Mutating a nanobody against a bacteriocin immunity protein

The target was a bacteriocin immunity protein from Thermoprotei, possibly a single domain of it.

Target sequence: MNSLEKKKNEIIRLIDDSKQNGRKIAFYSDPLVVEILDKIYELWEKNNREGIPLDYASPDQIDVLYNLALKYSRVSDSEAWALYLRRTVYGTEKENESKNKKSRLRSFLRFI

Starting nanobody, numbered sequentially along the chain: EVQLVESGGGLVQAGGSLRLSCVASGITSFRYAMAWYRQPPGNERDWVATIVIDNTFYADSVKGRFTVSRDNAKNTLYLQMNSLEPEDTATYYCWDYKRRIWGQGTLVTVSS

Here is the predicted structure of the unmutated complex.
């Protein structure tokens, strides 16, 4: 098994075979992962779903996915869930610093 | 020029069911990752469910009652809502992770 195939298998093992739902959703919602996987799933569909979607990724794309899978495999499940919820709930708000400040203020006020 | 259009909302008695749809227009390509959010009256948007590839994830408050699914041929995301409670009253929005866009929402009102 070559180096590229080993990385594909490791991505699957770390993410798809994981029982940690926080890890899975944090990985799949990462903006880089979304960009890469959306493109390779389209290619996979166009090729009559032959093989797996990772077969349609470039070596550079596999390297990015592999490094991100490692990153999310090393955080706790609670941290991964927190990353997901902040990323999706405050995604458009993180594009604006004033909206990001408002989100932190509301969180603070909720505990008072 | 992609637009998301939610439909299927309405008034329903507690214990009832509704099926929401979210149609992606302006493109025909497969959507990698989609989510449902809801905004109860006077509150912030809360995460409900996410579908990524063949993986589904649910907020604890809806787990076992709601089912997210997708029809790629129709570019449509679904939310099947069973055993509805008054606390499920909200405007429901779909979210496209790649384009970071919301639909316009569909109102669900659950009466006692």
């Amino acid at each position: 098994m070559n180096s590229l195939e080993k990385k594909k298998n490791e991505i699957i093992r770390l993410i798809d075979d994981s029982k940690q739902n926080g890890r899975k959703i944090a990985f799949y919602s990462d903006p880089l992962v979304v960009e890469i996987l959306d493109k390779i799933y389209e290619l996979w569909e166009k090729n009559n779903r032959e093989g797996i979607p990772l077969d349609y990724a470039s070596p550079d794309q596999i390297d990015v996915l592999y490094n991100l899978a490692l990153k999310y495999s090393r955080v706790s499940d609670s941290e991964a869930w927190a990353l997901y919820l902040r990323r999706t709930v405050y995604g458009t708000e993180k594009e604006n610093e004033s909206k990001n400040k408002k989100s932190r203020l509301r969180s603070f006020l909720r505990f008072i | 020029e992609v637009q998301l259009v939610e439909s299927g909302g309405g008034l329903v008695q507690a214990g009832g069911s509704l099926r929401l749809s979210c149609v992606a227009s302006g493109i025909t390509s497969f959507r990698y990752a989609m989510a449902w959010y809801r905004q109860p009256p006077g509150n912030e948007r809360d995460w409900v469910a996410t579908i990524v590839i063949d993986n589904t994830f649910y907020a604890d408050s809806v787990k076992g009652r709601f089912t997210v699914s997708r029809d790629n041929a129709k570019n449509t995301l679904y939310l099947q809502m069973n055993s509805l409670e008054p606390e499920d009253t909200a405007t429901y929005y779909c979210w496209d992770y790649k384009r970071r866009i919301w639909g316009q929402g569909t109102l669900v009102t659950v009466s006692s």

All structures and effects on binding described here were predicted by computation, and none is an experimental result.

Trial 1. F30N ranked lower than the starting design. F30, in the binder's CDR1, had no steady contact with the target, and the smaller, polar asparagine only grazed target D38. Meanwhile binder K98 stopped packing against D38, so the mutation may have disturbed a neighboring contact while adding little of its own.

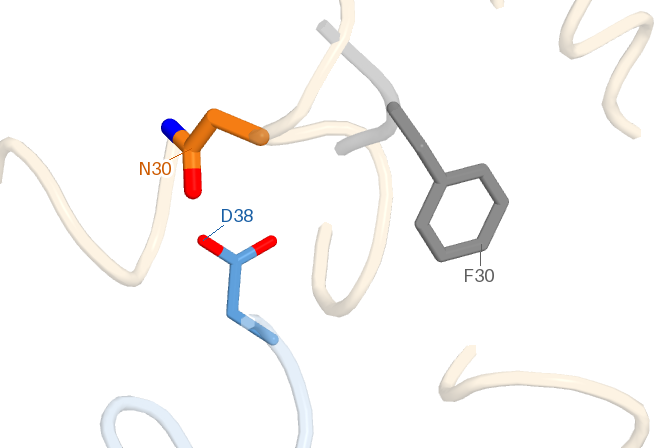
F30N is shown near target D38, with the old binder laid onto the new pose, the old side chain gray, the new one orange and target residues blue. Here and below, any dashes link polar atoms that lie close in one sampled model; the text goes by what most predictions agree on, which may be fewer bonds.

Trial 2. F57T+W95Y ranked far lower than the parent sequence, with no reliable binding pose. In CDR2, F57 had lain against target N21, K24 and I25, while W95 in CDR3 had no steady contact. Threonine probably could not cover the surface that the phenyl ring had, although the change at position 95 may also have contributed.

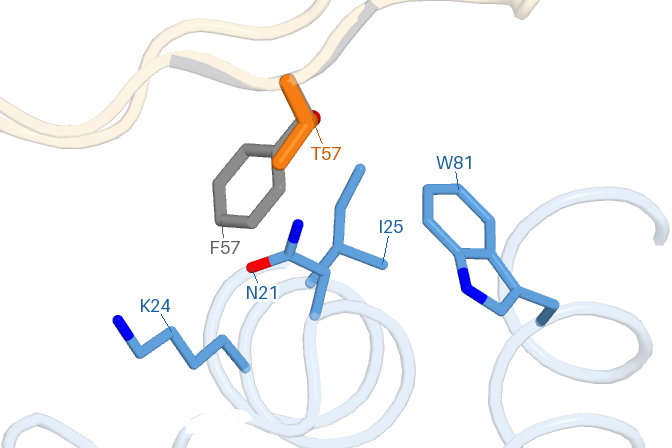
F57T is shown on the earlier design's pose, beside target N21, K24, I25 and W81.

Trial 3. With Y32D, the design ranked far lower and could not be placed confidently on the target. Y32 of CDR1 had packed against target Y28, V34, L37, D38 and Y41. Aspartate removed the ring from this largely hydrophobic patch and would have put a negative charge near target D38, both plausible reasons for the drop.

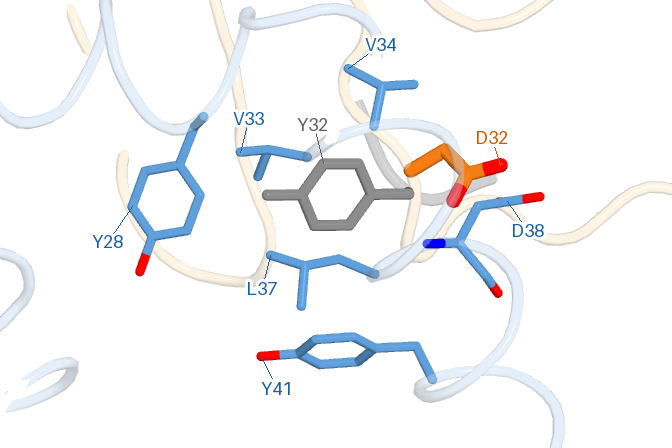
Y32D is shown on the earlier design's pose, among target Y28, V34, L37, D38 and Y41.

Trial 4. Y32A+N55S also ranked far lower, again without a dependable pose. N55 in CDR2 had only brushed target K24 and Y28, whereas Y32 had extensive contacts that alanine's methyl group could hardly replace. Loss of the ring was the likelier cause, though the two mutations were not separated.

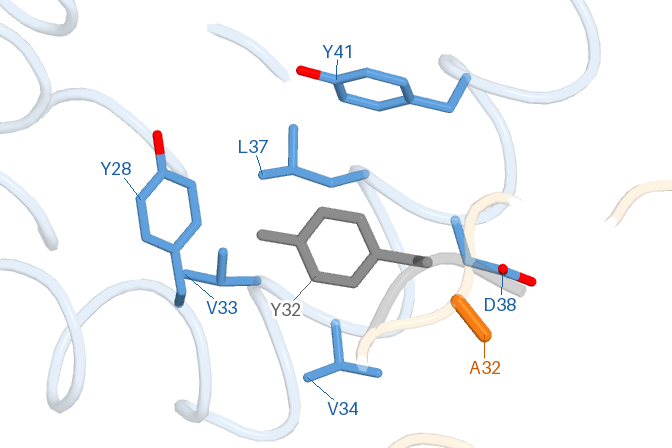
Y32A is shown on the earlier design's pose, facing target Y28, V34, L37, D38 and Y41.

Trial 5. The pair S29Y+T50M ranked lower than the parent sequence. Binder position 29 made no steady contact with either side chain. In CDR2, T50 had packed on target I25 and hydrogen-bonded to Y84; methionine touched target I25, Y28 and Y84 but gave up that bond. Binder W47 also lost target L85, and binder I53 lost target Y28, suggesting that the longer side chain crowded its neighbors.

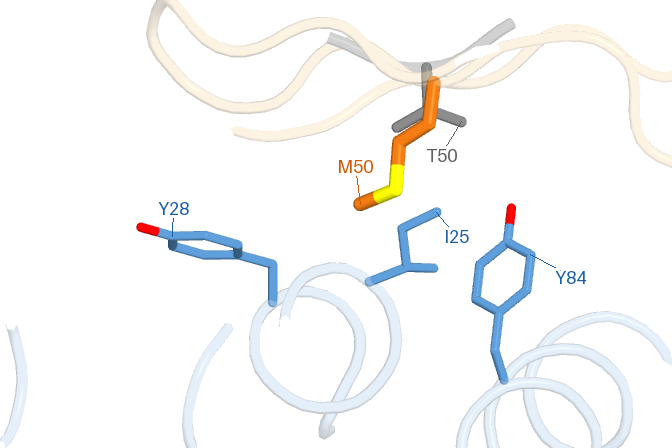
T50M is shown with target I25, Y28 and Y84.

Trial 6. Y32W+I53M ranked lower. Tryptophan kept contact with target L37, D38 and Y41 but lost Y28 and V34, while methionine in CDR2 packed on target Y28 and Y41 as isoleucine had. The pose shifted, bringing binder R31 against target Y41. The larger indole may have fitted the tyrosine's site poorly.

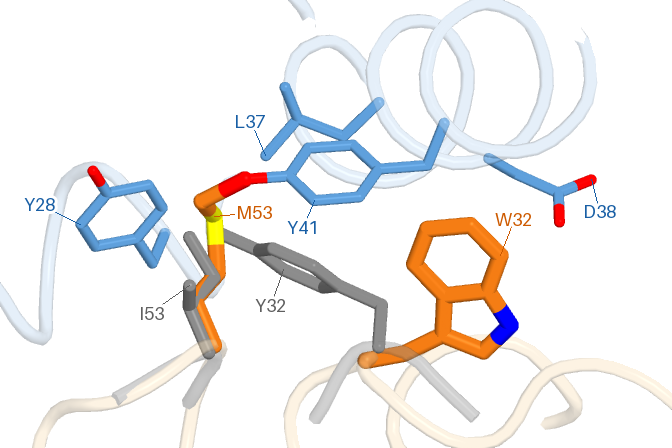
Y32W+I53M is shown with target Y28, L37, D38 and Y41, the old binder laid onto the new pose.

Trial 7. A33L ranked higher and was carried forward in the new parent sequence. Alanine at this CDR1 position had made no steady contact, but leucine reached target S29, and binder Y97 gained a hydrogen bond to the backbone of that residue. In the framework, Y37 shifted its packing from target T88 to V89 and Y90, and W47 lost its packing and hydrogen bond with target Y84. Leucine probably filled a gap well enough to outweigh these losses.

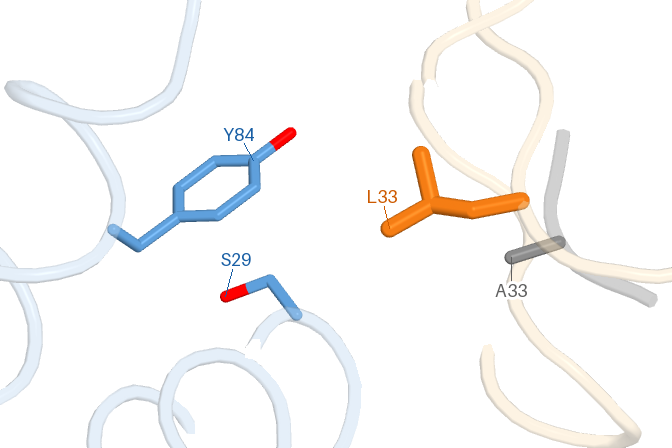
A33L is shown with target S29 and Y84.

Trial 8. V52I+Y97M ranked lower than the new parent sequence. Isoleucine in CDR2 kept the valine's contact with target Y28 and added I25. In CDR3, methionine still touched target S29 but lost the tyrosine's bond to its backbone and the packing on target R87. Binder Y37 also lost target Y90, and binder W95 and W102 lost target V89. Removing the polar ring may have loosened this side of the interface.

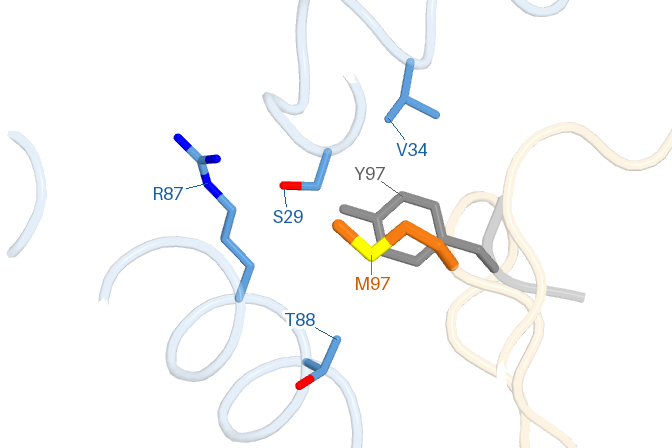
Y97M is shown with target S29, V34, R87 and T88.

Trial 9. F57N+R100Q ranked far lower. F57 had covered target N21, K24, I25 and W81, of which asparagine retained only W81. In CDR3, R100 had hydrogen-bonded to the backbone of target R87, whereas glutamine merely skimmed target G91 and T92. New packing by binder Y97 and K98 apparently did not compensate, and either mutation could have caused the decline.

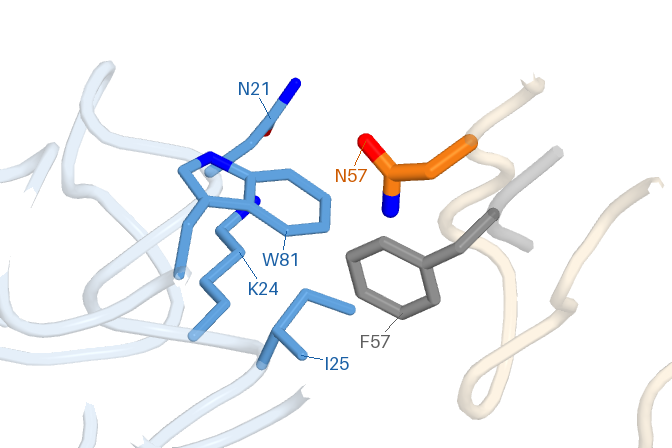
F57N is shown with target N21, K24, I25 and W81.

Trial 10. R31Q+Y97H ranked higher, and both mutations joined A33L in the parent sequence. Binder position 31 had no steady contact before or after. Histidine, a smaller polar ring, preserved the tyrosine's backbone bond to target S29 and its packing on S29 and R87. Elsewhere, binder Y37 traded packing on target Y90 for a hydrogen bond to T88, while binder T50 and K98 gained packing on target Y84 and D38, respectively. The benefit seemed indirect and could not be assigned to either mutation.

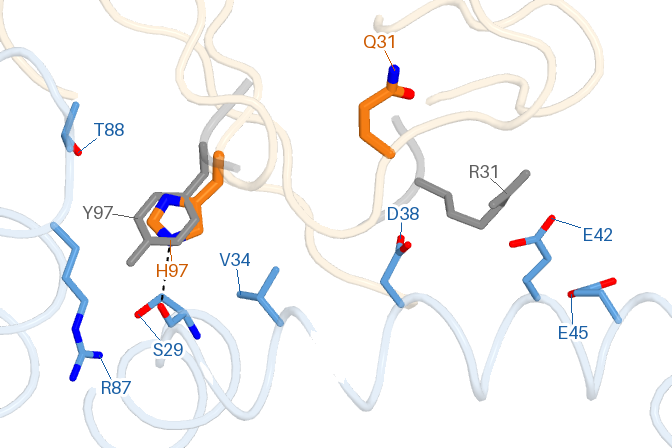
R31Q+Y97H is shown with target S29, V34, D38, E42, E45, R87 and T88.

Trial 11. The combination Y32P+I53L ranked far lower. In the parent sequence, Y32 hydrogen-bonded to the backbone of target Y28 and packed on Y28, V34, L37 and D38; proline kept only L37. Leucine retained the isoleucine's contacts with target Y28 and Y41, but the pose shifted and binder T50 lost its packing on target Y84. Proline, which lacks the tyrosine's reach and constrains the loop, was the more likely cause.

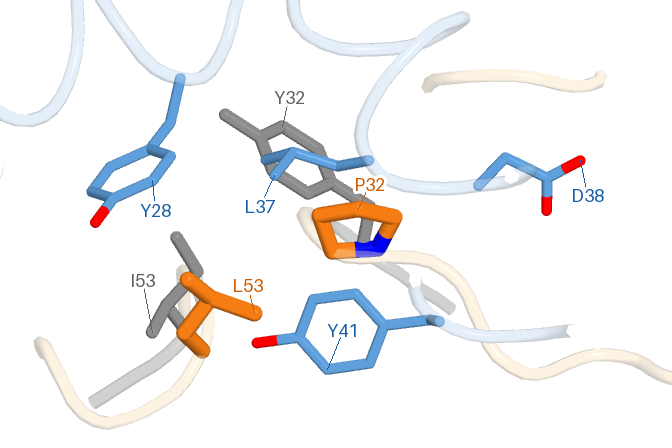
Y32P+I53L is shown with target Y28, L37, D38 and Y41, the old binder laid onto the new pose.

Trial 12. Y32W+I53L likewise ranked far lower. Tryptophan packed on target V34, L37 and D38 and hydrogen-bonded to D38, but both mutated positions lost target Y28, leaving leucine with only Y41. Binder T50 and F57 also lost packing on target Y84 and W81, respectively. As in trial 6, tryptophan failed to engage target Y28, suggesting that aromatic bulk alone could not replace tyrosine.

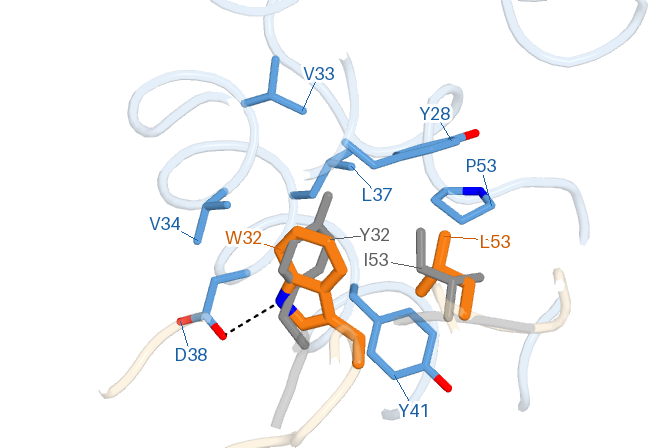
Y32W+I53L is shown with target Y28, V34, L37, D38 and Y41.

Trial 13. For V52Y+F57Y, the design ranked far lower and no trustworthy pose emerged. V52 had rested on target Y28, and F57 on target N21, K24, I25 and W81. A ring in place of the compact valine may have clashed, or the added hydroxyl at position 57 may have been hard to accommodate.

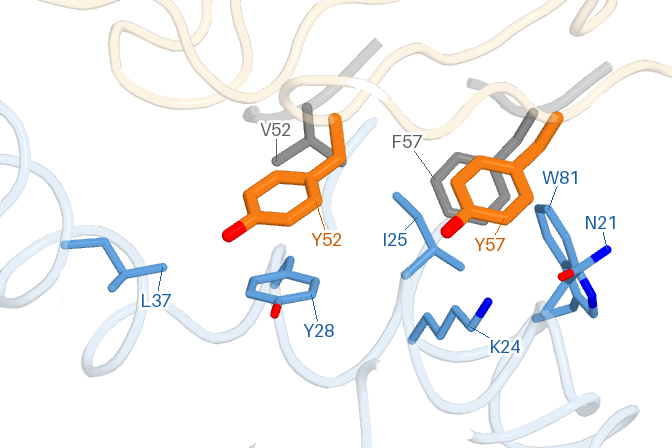
V52Y+F57Y is shown with target N21, K24, I25, Y28, L37 and W81.

Trial 14. F57L+R100Y ranked far lower than the parent sequence. Leucine held target N21 and I25 but lost K24 and W81, and tyrosine replaced the arginine's backbone bond to target R87 with glancing contacts at R87 and T92. The pose moved, and binder Y37 lost its bond to target T88. As in trial 9, both positions gave up contacts together, so their effects could not be told apart.

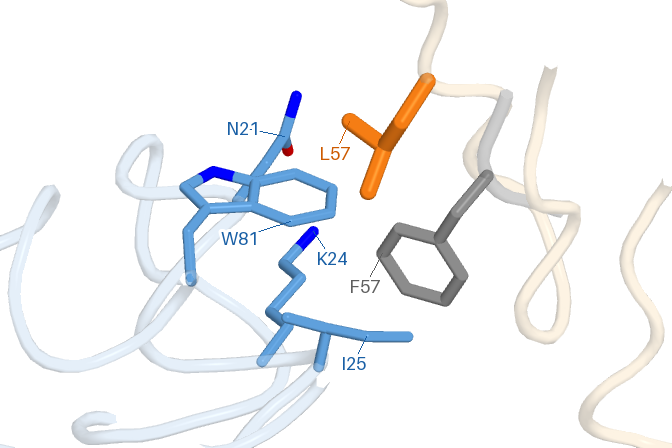
F57L is shown with target N21, K24, I25 and W81.

Trial 15. T50E+F57T ranked far lower, leaving no credible pose. T50 had packed on target I25 and Y84 and hydrogen-bonded to Y84, so glutamate would have brought a charge into mostly nonpolar surroundings. Threonine again removed the binder's ring from target N21, K24, I25 and W81. Either change might have been enough.

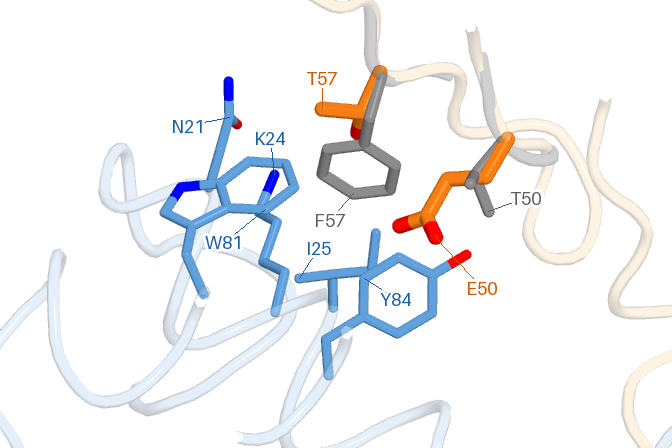
T50E+F57T is shown on the earlier design's pose, with target N21, K24, I25, W81 and Y84.

Trial 16. L33I ranked far lower. Leucine had by now packed on both target S29 and Y84, and isoleucine kept only S29. That small difference did not fully explain so large a drop. Since the two are isomers, shape probably mattered, with branching next to the backbone suiting this site poorly.

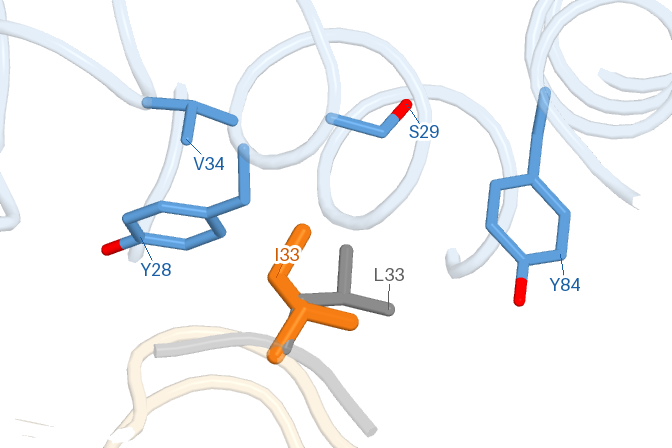
L33I is shown with target Y28, S29, V34 and Y84.

Trial 17. The pair L33F+W95N ranked far lower. Phenylalanine kept target S29 and Y84 and added Y28, but binder Y32 lost its packing and backbone bond there, bonding to the backbone of target V34 instead. W95 had packed on target T88, which asparagine hardly reached, and binder Y37 lost its bond to T88. Crowding at position 33 and a gap at position 95 were both plausible explanations.

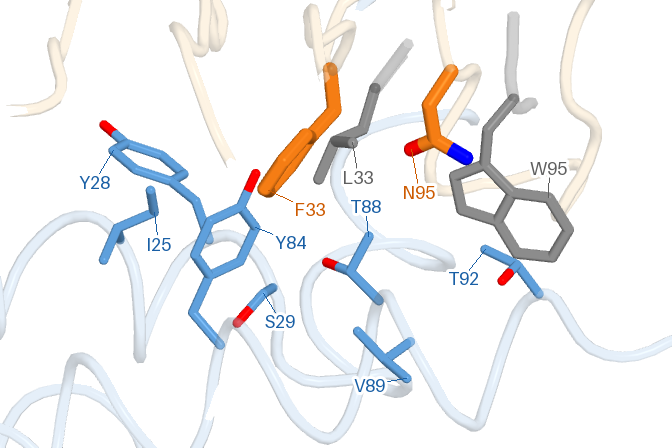
L33F+W95N is shown with target I25, Y28, S29, Y84, T88, V89 and T92.

Trial 18. F30N+I53M ranked higher and became the parent sequence. Asparagine packed on target Y41, where phenylalanine had made no steady contact, and methionine kept the isoleucine's contacts with target Y28 and Y41. Binder framework residues R70 and N72 gained hydrogen bonds to Y41, which may explain the gain. F30N alone, and I53M alongside Y32W, had ranked lower in the starting design, so the benefit probably depended on their pairing or on the mutations adopted since.

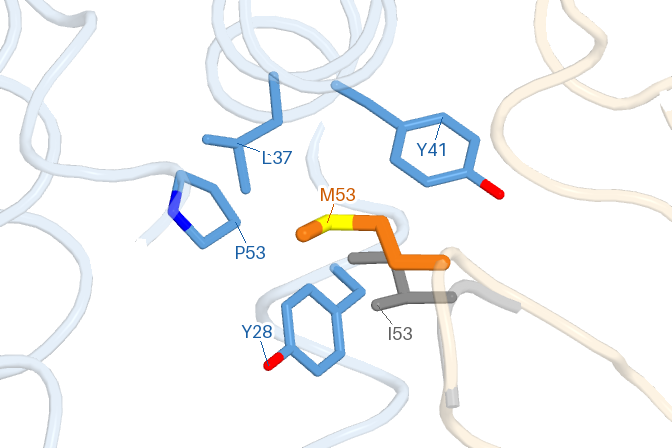
I53M is shown with target Y28, L37, Y41 and P53.

The best design, F30N+R31Q+A33L+I53M+Y97H, ranked far higher than the starting nanobody and had a confidently predicted interface.

Final sequence: EVQLVESGGGLVQAGGSLRLSCVASGITSNQYLMAWYRQPPGNERDWVATIVMDNTFYADSVKGRFTVSRDNAKNTLYLQMNSLEPEDTATYYCWDHKRRIWGQGTLVTVSS

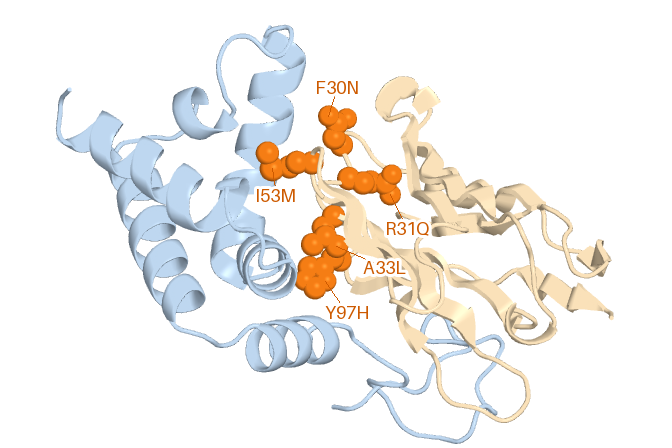
The final complex is shown with the target pale blue, the binder pale orange and the side chains that differ from the start as orange spheres.

Against this target, the predictions favored tyrosine at binder position 32, covering target Y28, V34, L37 and D38 and bonding to the backbone of Y28. They also favored phenylalanine at binder position 57, over target N21, K24 and I25. Every variant replacing either residue ranked lower, even with another aromatic, though nearly all carried a second mutation. Position 33 was best served by leucine against target S29, in preference to alanine or isoleucine. Position 97 suited a polar ring such as histidine that could bond to the backbone of target S29.

Around this core, the favored binder kept compact T50 and V52 against target Y84 and Y28, with N30, M53, R70 and N72 gathered around target Y41. Its aromatics Y37, W47, W95 and W102 covered parts of the target stretch from W81 to V89. Binder K98 and D54 formed salt bridges with target D38 and R49, respectively, although neither was mutated, and binder R100 bonded to the backbone of target R87. The predictions argued against replacing the rings at binder positions 32 and 57, adding bulk or charge at 50 and 52, and giving up the backbone hydrogen bonds made from 97 and 100.